# A helical minibinder against a DUF1254 domain-containing protein

How can a small helical protein hold on to a stretch of beta sheet where charged, aromatic and very small residues lie side by side? Nonpolar surface favors being covered, while a charge pays a price for leaving water unless it finds a partner. This was the problem posed by our target, a DUF1254 domain-containing protein from Phyllobacterium.

The target sequence: MNYRHLVLCSAAVLSLHIVPGLAQEAKQPEATTPAPAETPVPKEQAATATQTPPEYLDDRSNPEALIKSYYNAINRQEYARAYSYYASDSPPQPFPQFQAGYETTATVSVLFGKAVGEGAAGSAYWSQPMAIKSEAKDGSVTVFNGCYRLRLANPAIQGVPYVPLSILDGTLQKSEQPFEQSVPEGCEAP

The starting binder, 63 residues long: SPDEALFENMTPFEYFKNVMRIRRMLRNARASGDGDEELIRRLERLLRIARRKFREADAAAAQ

Co-folded model of the target and the binder:
Amino acid sequence: MNYRHLVLCSAAVLSLHIVPGLAQEAKQPEATTPAPAETPVPKEQAATATQTPPEYLDDRSNPEALIKSYYNAINRQEYARAYSYYASDSPPQPFPQFQAGYETTATVSVLFGKAVGEGAAGSAYWSQPMAIKSEAKDGSVTVFNGCYRLRLANPAIQGVPYVPLSILDGTLQKSEQPFEQSVPEGCEAP
Amino acid sequence: SPDEALFENMTPFEYFKNVMRIRRMLRNARASGDGDEELIRRLERLLRIARRKFREADAAAAQ
């Protein structure tokens, strides 16, 4: 019904929610600052035993697997790999802002609903309902829910370079429900 | 037709999102118990149009 509100909403809100000041900062002052200004403080005091990153996962075989791989990359602080799961012509935001949006994030957990897809001769698209639990480095927890949309151009007719299953956008908003109850029934809710 | 005019000059992804929206609206209308058969028939027609437009736009983009 309303196609005007296509993309802007939840993915941008999630990014802005995480990064209100940092996105601007990352853009402006970079060229003149010397090396890192941080005092050499041992980092392991707050993050003992829980520092083991999850095992590497890179699985583009279906929408759930791809989104698991995306958050696996986030949870390993491999932000360039996370960014690479977005279609190259549909990046969520410039990479510095994208990376800065996860600066305070410690761990993201995910739950999925049932994906719904539509295919045609040239491409297939999916909408994947999901919820995330975002644990910040300071221990606070926020739950978000919404949908990711994904595309795969027909592998049988692609040329080179091959374009794998990729994220086109994600529309997540804050949920006041517990994580386990936050997966939406469908996408593009009213 | 008036219904077809709602779906013009979109990318395949935009048409896909409209298909998903109409599918959700149709599911909700069927589950509501109001028995609004006229709404359901309209949503079914809109879904058929949106799917056709999606396939046409996908084919054009593959050119």
């Amino acid at each position: 019904m309303n196609y005007r509100h296509l993309v802007l909403c939840s993915a941008a809100v999630l990014s802005l929610h995480i990064v209100p000041g940092l996105a601007q900062e990352a853009k402006q002052p970079e060229a003149t600052t010397p090396a890192p200004a941080e005092t050499p403080v041992p980092k392991e005091q707050a993050a003992t035993a829980t520092q083991t990153p999850p095992e590497y996962l890179d699985d583009r075989s279906n929408p759930e697997a791809l989104i698991k791989s995306y958050y696996n990359a986030i949870n390993r602080q491999e932000y360039a790999r996370a960014y690479s799961y977005y279609a190259s012509d549909s990046p969520p935001q410039p990479f510095p802002q994208f990376q800065a949006g996860y600066e305070t994030t410690a761990t993201v957990s995910v739950l999925f609903g049932k994906a719904v897809g539509e295919g045609a001769a040239g491409s297939a698209y999916w909408s994947q309902p999901m919820a995330i639990k975002s644990e910040a480095k300071d221990g606070s927890v926020t739950v978000f829910n919404g949908c990711y949309r994904l595309r795969l151009a027909n592998p049988a007719i692609q040329g080179v370079p091959y374009v794998p299953l990729s994220i086109l956008d994600g529309t997540l908003q804050k949920s006041e429900q517990p994580f386990e109850q936050s997966v939406p029934e469908g996408c593009e809710a009213p | 037709s008036p219904d077809e005019a709602l779906f013009e000059n979109m990318t395949p992804f935009e048409y896909f999102k409209n298909v998903m929206r109409i599918r959700r609206m149709l599911r909700n209308a069927r589950a509501s118990g109001d028995g609004d058969e006229e709404l359901i028939r309209r949503l079914e027609r809109l879904l058929r149009i949106a799917r056709r437009k999606f396939r046409e736009a996908d084919a054009a983009a593959a050119q």

All the structures and binding effects here were computed, and experiments would be needed to confirm them.

In the starting model, the binder's second helix laid F13, F16 and M20 across the target's strands, and its third helix set F54 against target Y125. Binder R23 and R51 formed salt bridges with target E118. Each variant was made from the best design so far and compared with it.

## 1. F16->N + K17->L + R51->I

This variant was predicted to bind far more weakly, and it could not be placed reliably on the target. Binder F16 had covered target E118, Y125, W126 and S127, while binder R51 had paired with E118. Losing the ring or the charge could have been costly, though neither effect was separated from that of replacing K17.

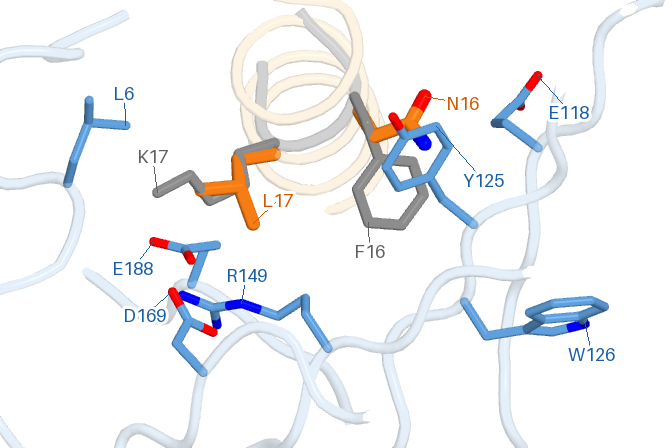
F16->N and K17->L laid onto the earlier pose near target E118, Y125 and R149, with old side chains gray, new ones orange and target residues blue. Each close-up shows one of several predicted models, with close polar atoms joined by dashes; the text counts only contacts that most of the models share.

## 2. R21->T

Predicted binding was sharply reduced by R21->T, and no dependable pose emerged. Binder R21, on the second helix, had only grazed target E188, so its contacts did not explain so large a loss.

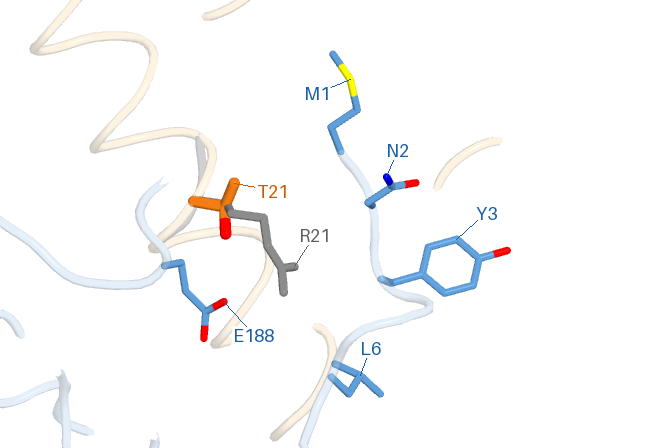
R21->T laid onto the earlier pose, near target Y3, L6 and E188.

## 3. F13->I + E14->W + R21->M + R23->H

Together, these replacements were predicted to impair binding severely, leaving the binder's placement uncertain. Binder F13 had rested against target Y125, R149, L168 and D169. Histidine, short and mostly neutral, was probably a poor substitute in the salt bridge from binder R23 to target E118, but any of the replacements could have contributed.

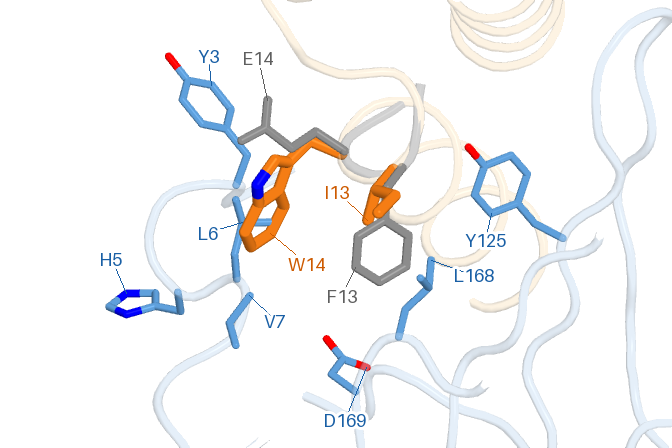
F13->I and E14->W overlaid on the earlier pose, with target Y3, Y125, L168 and D169.

## 4. I22->L

With I22->L, predicted binding was essentially unchanged. Neither isomer made lasting contact with the target from this second-helix position, and packing around target E118 altered only a little. The replacement was not kept.

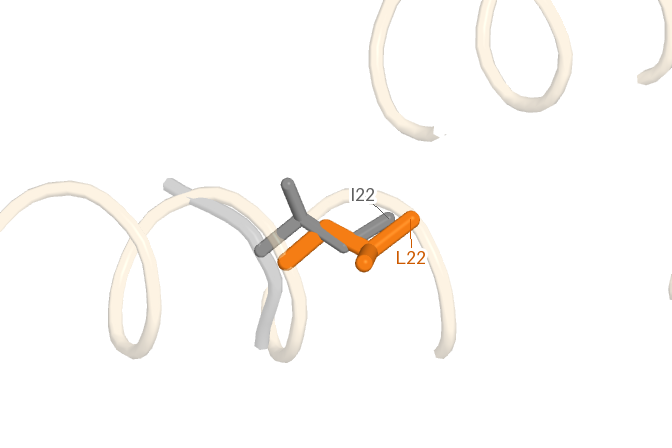
I22->L, with no target residue close enough to be drawn.

## 5. E37->Q

E37->Q was predicted to bind about as tightly as the starting design, which stayed in place. The replacement removed a charge from the binder's third helix, at a position that engaged the target neither before nor after.

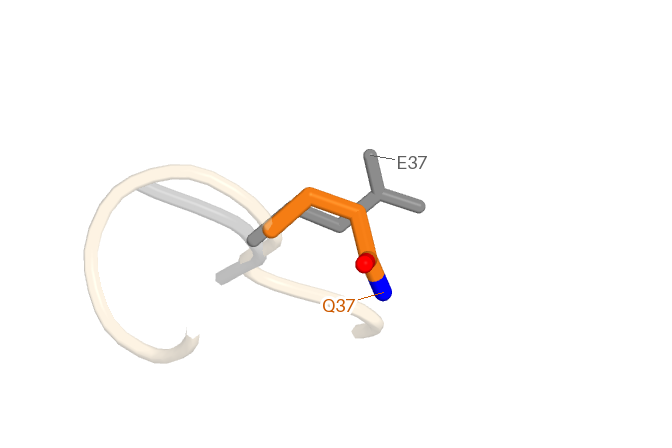
E37->Q, with no target residue within drawing range.

## 6. M10->Q

Predicted binding was again about the same with M10->Q, and it was not carried forward. This binder loop position had no stable contact with the target, whether it held nonpolar methionine or polar glutamine.

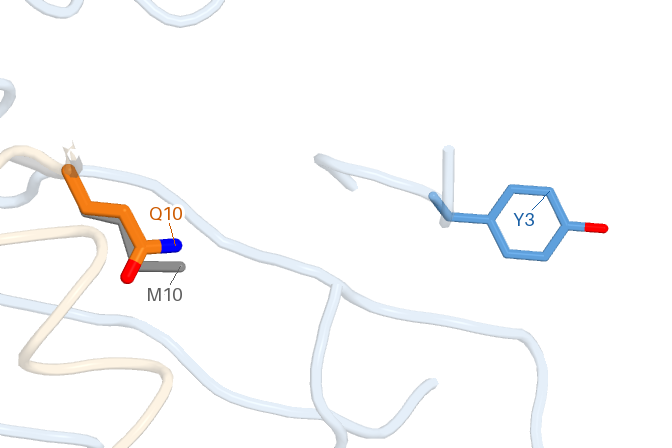
M10->Q, shown with target Y3.

## 7. F13->V + F16->M + R23->L + R55->V

This combination was predicted to bind much more weakly, with no trustworthy pose. It removed the binder's F13 and F16 rings from around target Y125 and the R23 charge from beside target E118. The new side chains were all hydrophobic, which suggested that nonpolar character alone could not stand in for shape and charge pairing.

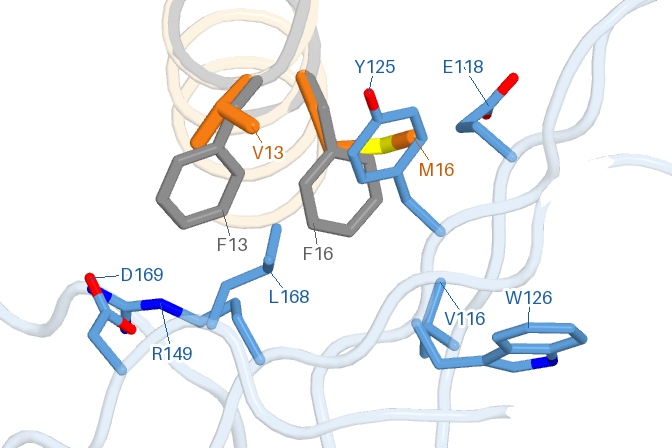
F16->M and F13->V laid onto the earlier pose, near target E118, Y125, R149 and L168.

## 8. F54->L

F54->L was predicted to impair binding. On the binder's third helix, leucine still reached target A120 and Y125 but lost E118 and G119. Binder P12 and F13 also came away from target Y125, and new hydrogen bonds from binder D58 apparently did not compensate. Glycine leaves the backbone exposed, and a flat ring probably covered it better than a branched side chain.

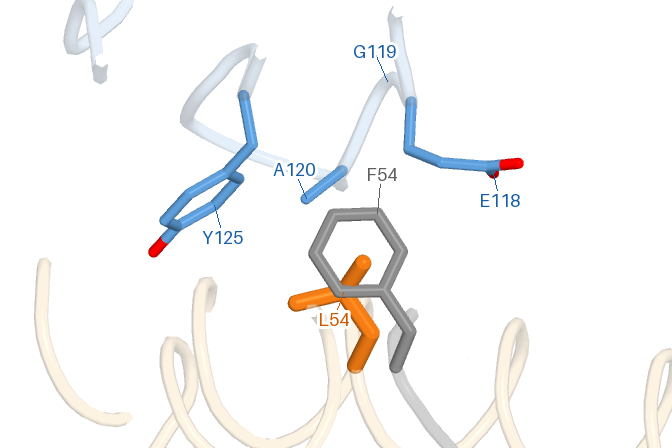
F54->L beside target E118, G119, A120 and Y125.

## 9. R27->D

Predicted binding was improved by R27->D, and this variant became the best design so far. On the binder's second helix, arginine had only brushed target E185, and aspartate had no lasting partner at all.

The gains appeared elsewhere. Binder R21 formed a hydrogen bond to the backbone of target A189 and leaned on P190, while binder F16 traded target S127 for G117. Reversing the charge may have let this arginine-rich helix settle differently against the target's C-terminal loop.

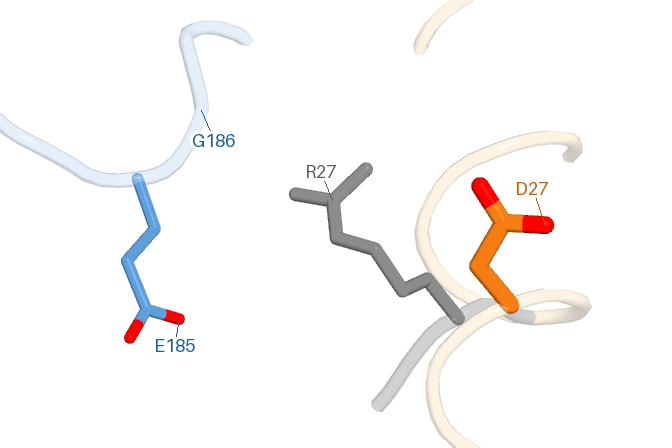
R27->D near target E185 and G186.

## 10. K17->R + D27->R + N28->E + E38->R

These replacements greatly reduced predicted binding. The restored binder R27 made a salt bridge with target E185, but the pose shifted. Binder R21 lost its hold on target A189 and P190, and binder positions 17 and 20 no longer lay against target E188. An added salt bridge was thus no guarantee of a better interface, although no single replacement could be blamed.

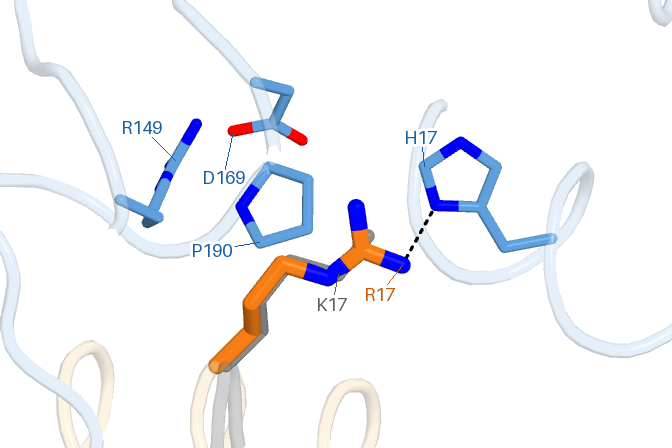
K17->R near target R149, D169 and P190, with the old binder laid onto the new pose.

## 11. F16->W + N18->S + I22->L + S32->A

This variant was predicted to bind more tightly, and all four replacements were carried forward. Binder W16 kept target E118, Y125 and W126, gave up G117, and reached S127 and R149. It also made a hydrogen bond to the E118 backbone, which an indole NH can donate and a phenyl ring cannot.

The other replaced positions on the second helix had no persistent target contacts. Tryptophan was therefore a plausible contributor, but it was never tested alone.

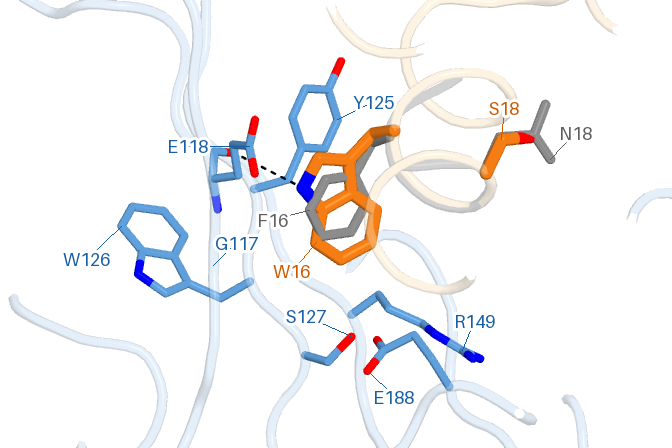
F16->W and N18->S with target E118, Y125, W126 and R149, the old binder laid onto the new pose.

## 12. F54->Q

F54->Q was predicted to impair binding greatly, and no reliable pose was found. The binder's ring had covered target G119, A120 and Y125, a patch that presumably offered little to a flexible polar amide. Taken with the leucine result, this pointed to a preference for an aromatic side chain.

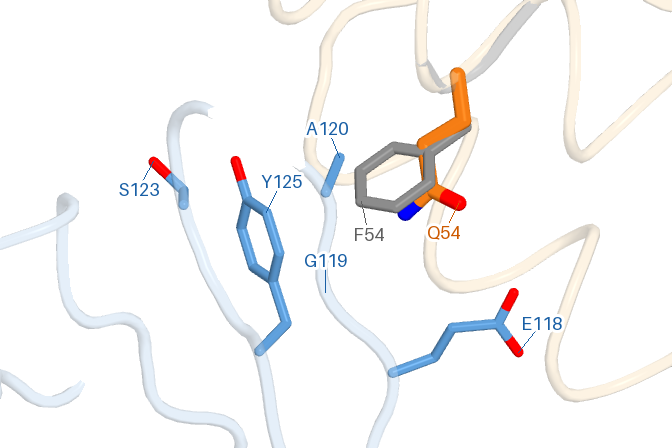
F54->Q overlaid on the earlier pose, beside target G119, A120 and Y125.

## 13. F13->L

With F13->L, the design was predicted to bind far more weakly. Leucine retained target R149 and L168 but lost Y125 and D169. One helical turn away, binder W16 lost its hydrogen bond to the target E118 backbone and its contact with R149, bonding to S127 instead. The smaller side chain seemed to have unsettled its bulky neighbor.

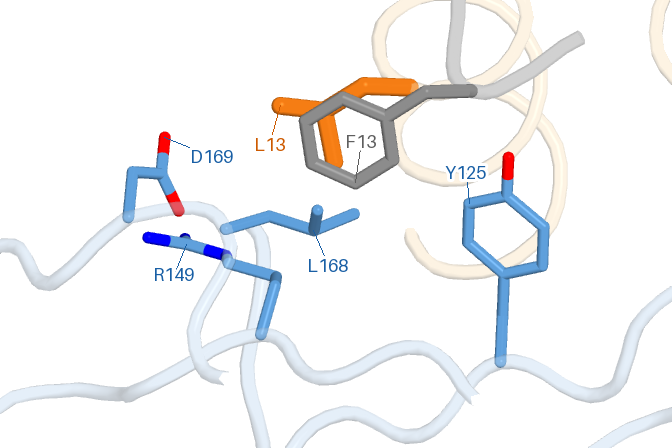
F13->L among target Y125, R149, L168 and D169.

## 14. R21->M + R23->M + R24->L

Predicted binding was drastically reduced when these arginines became nonpolar, and the binder had no convincing placement. Binder R23 had paired with target E118 and hydrogen-bonded to the G117 backbone, while binder R21 and R24 had faced the loop around target E188. Methionine and leucine offered neither charge nor side-chain donors, a likely handicap on this acidic surface.

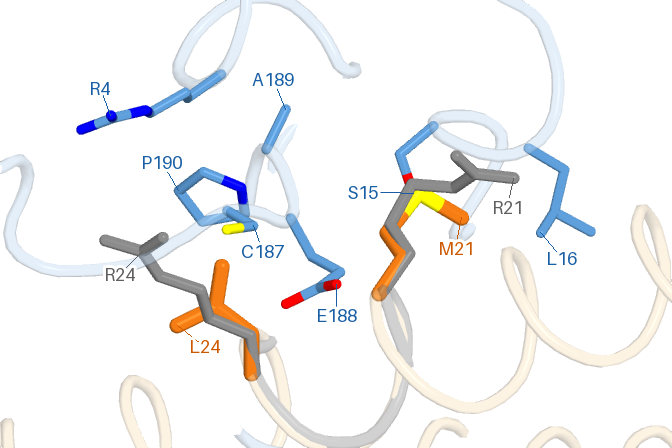
R24->L and R21->M laid onto the earlier pose, near target C187, E188, A189 and P190.

## 15. V19->F + L22->T + L39->Q

This set was predicted to impair binding heavily. Binder F19 made fuller contact with target E118 than valine had, but binder M20 left target V116 and G117, and binder R23 lost its hydrogen bond to the G117 backbone. The ring may have crowded its neighbors. Alternatively, polar residues at binder positions 22 and 39, both off the interface, may have disturbed the helical bundle.

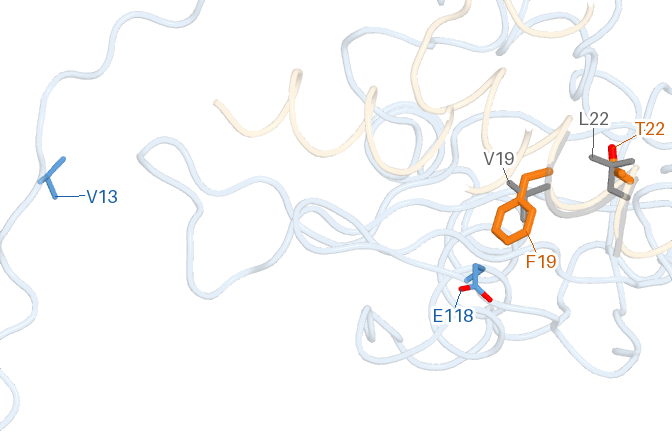
V19->F and L22->T, shown with target V13 and E118.

## 16. R21->F + R24->K + R51->K

The variant was predicted to bind much more weakly, and its pose was unresolved. The lysines preserved the charge of binder R24, which had lain against target G186 and E188, and of binder R51, a partner of target E118. Arginine's shape may have mattered, but the simultaneous change at R21 clouded that reading.

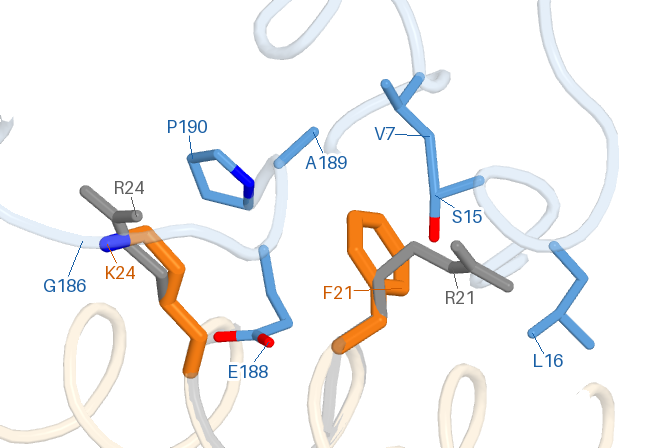
R24->K and R21->F overlaid on the earlier pose, near target G186, E188, A189 and P190.

## 17. R51->K

On its own, R51->K strongly reduced predicted binding. The salt bridge from the binder's third helix to target E118 dwindled to a glancing contact, and binder M20 moved from target V116 toward E118. Since the charge was conserved, arginine's longer reach and broad guanidinium group were the likely difference.

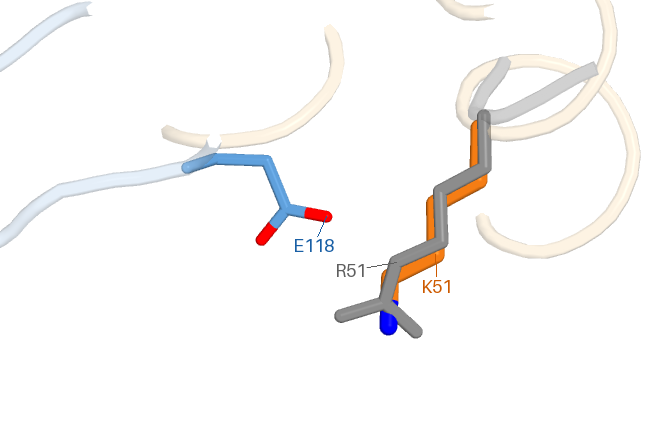
R51->K beside target E118.

## 18. F13->L + W16->F + A50->V

These replacements were predicted to improve binding, and all were kept. The pose shifted, with binder L13 meeting target R149, L168 and D169. Binder F16 covered the same target residues as tryptophan, though without the backbone hydrogen bond. Binder K17 gained a salt bridge with target D169 while approaching the like charge of R149, and binder V50 stayed off the interface.

Leucine at position 13 had been costly beside W16, so its effect depended on context. The smaller ring at 16, altered packing around V50, or both may have accommodated it.

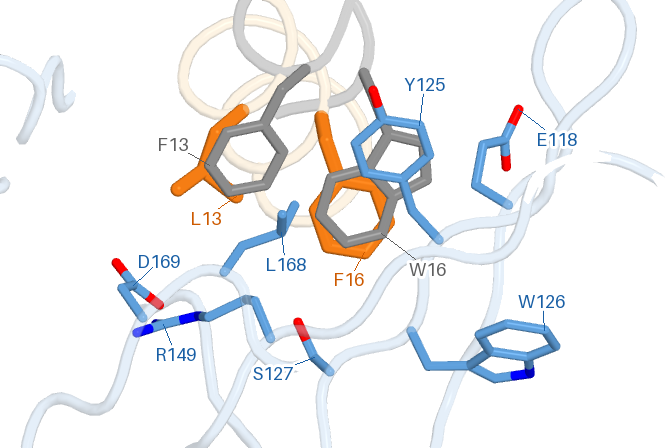
W16->F and F13->L with target E118, Y125, R149, L168 and D169.

## The resulting design

That variant was the best overall, predicted to bind far more tightly than the start and with a confidently modelled interface. It carried F13->L + N18->S + I22->L + R27->D + S32->A + A50->V.

Its sequence: SPDEALFENMTPLEYFKSVMRLRRMLDNARAAGDGDEELIRRLERLLRIVRRKFREADAAAAQ

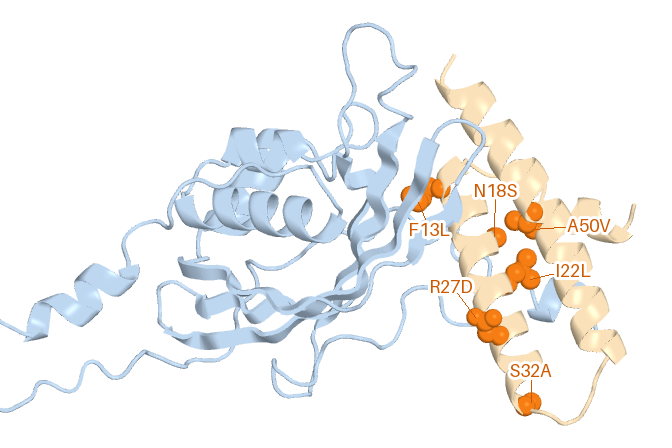
The whole final complex, with the target pale blue, the binder pale orange and side chains that differ from the start as orange spheres.

## What this target wanted from a binder

The predictions favored aromatic side chains at binder positions 16 and 54, covering the surface around target E118 and Y125. Position 13 suited a hydrophobic residue against target L168, chosen together with its neighbors: leucine was favored only in the company of F16 and V50.

They also favored arginines at binder positions 23 and 51 to pair with target E118, and at 21 and 24 to meet the target's C-terminal loop. Single replacements supported this at 21 and 51, whereas 23 and 24 were changed only in combinations. Aspartate was preferred to arginine at binder position 27, apparently through an indirect effect, and the mild single changes at 10, 22 and 37 made little difference.

The changes to avoid, by these predictions, were giving up the ring at binder position 54 or probably 16, stripping the interface of its arginines, and assuming that lysine could do arginine's job opposite target E118.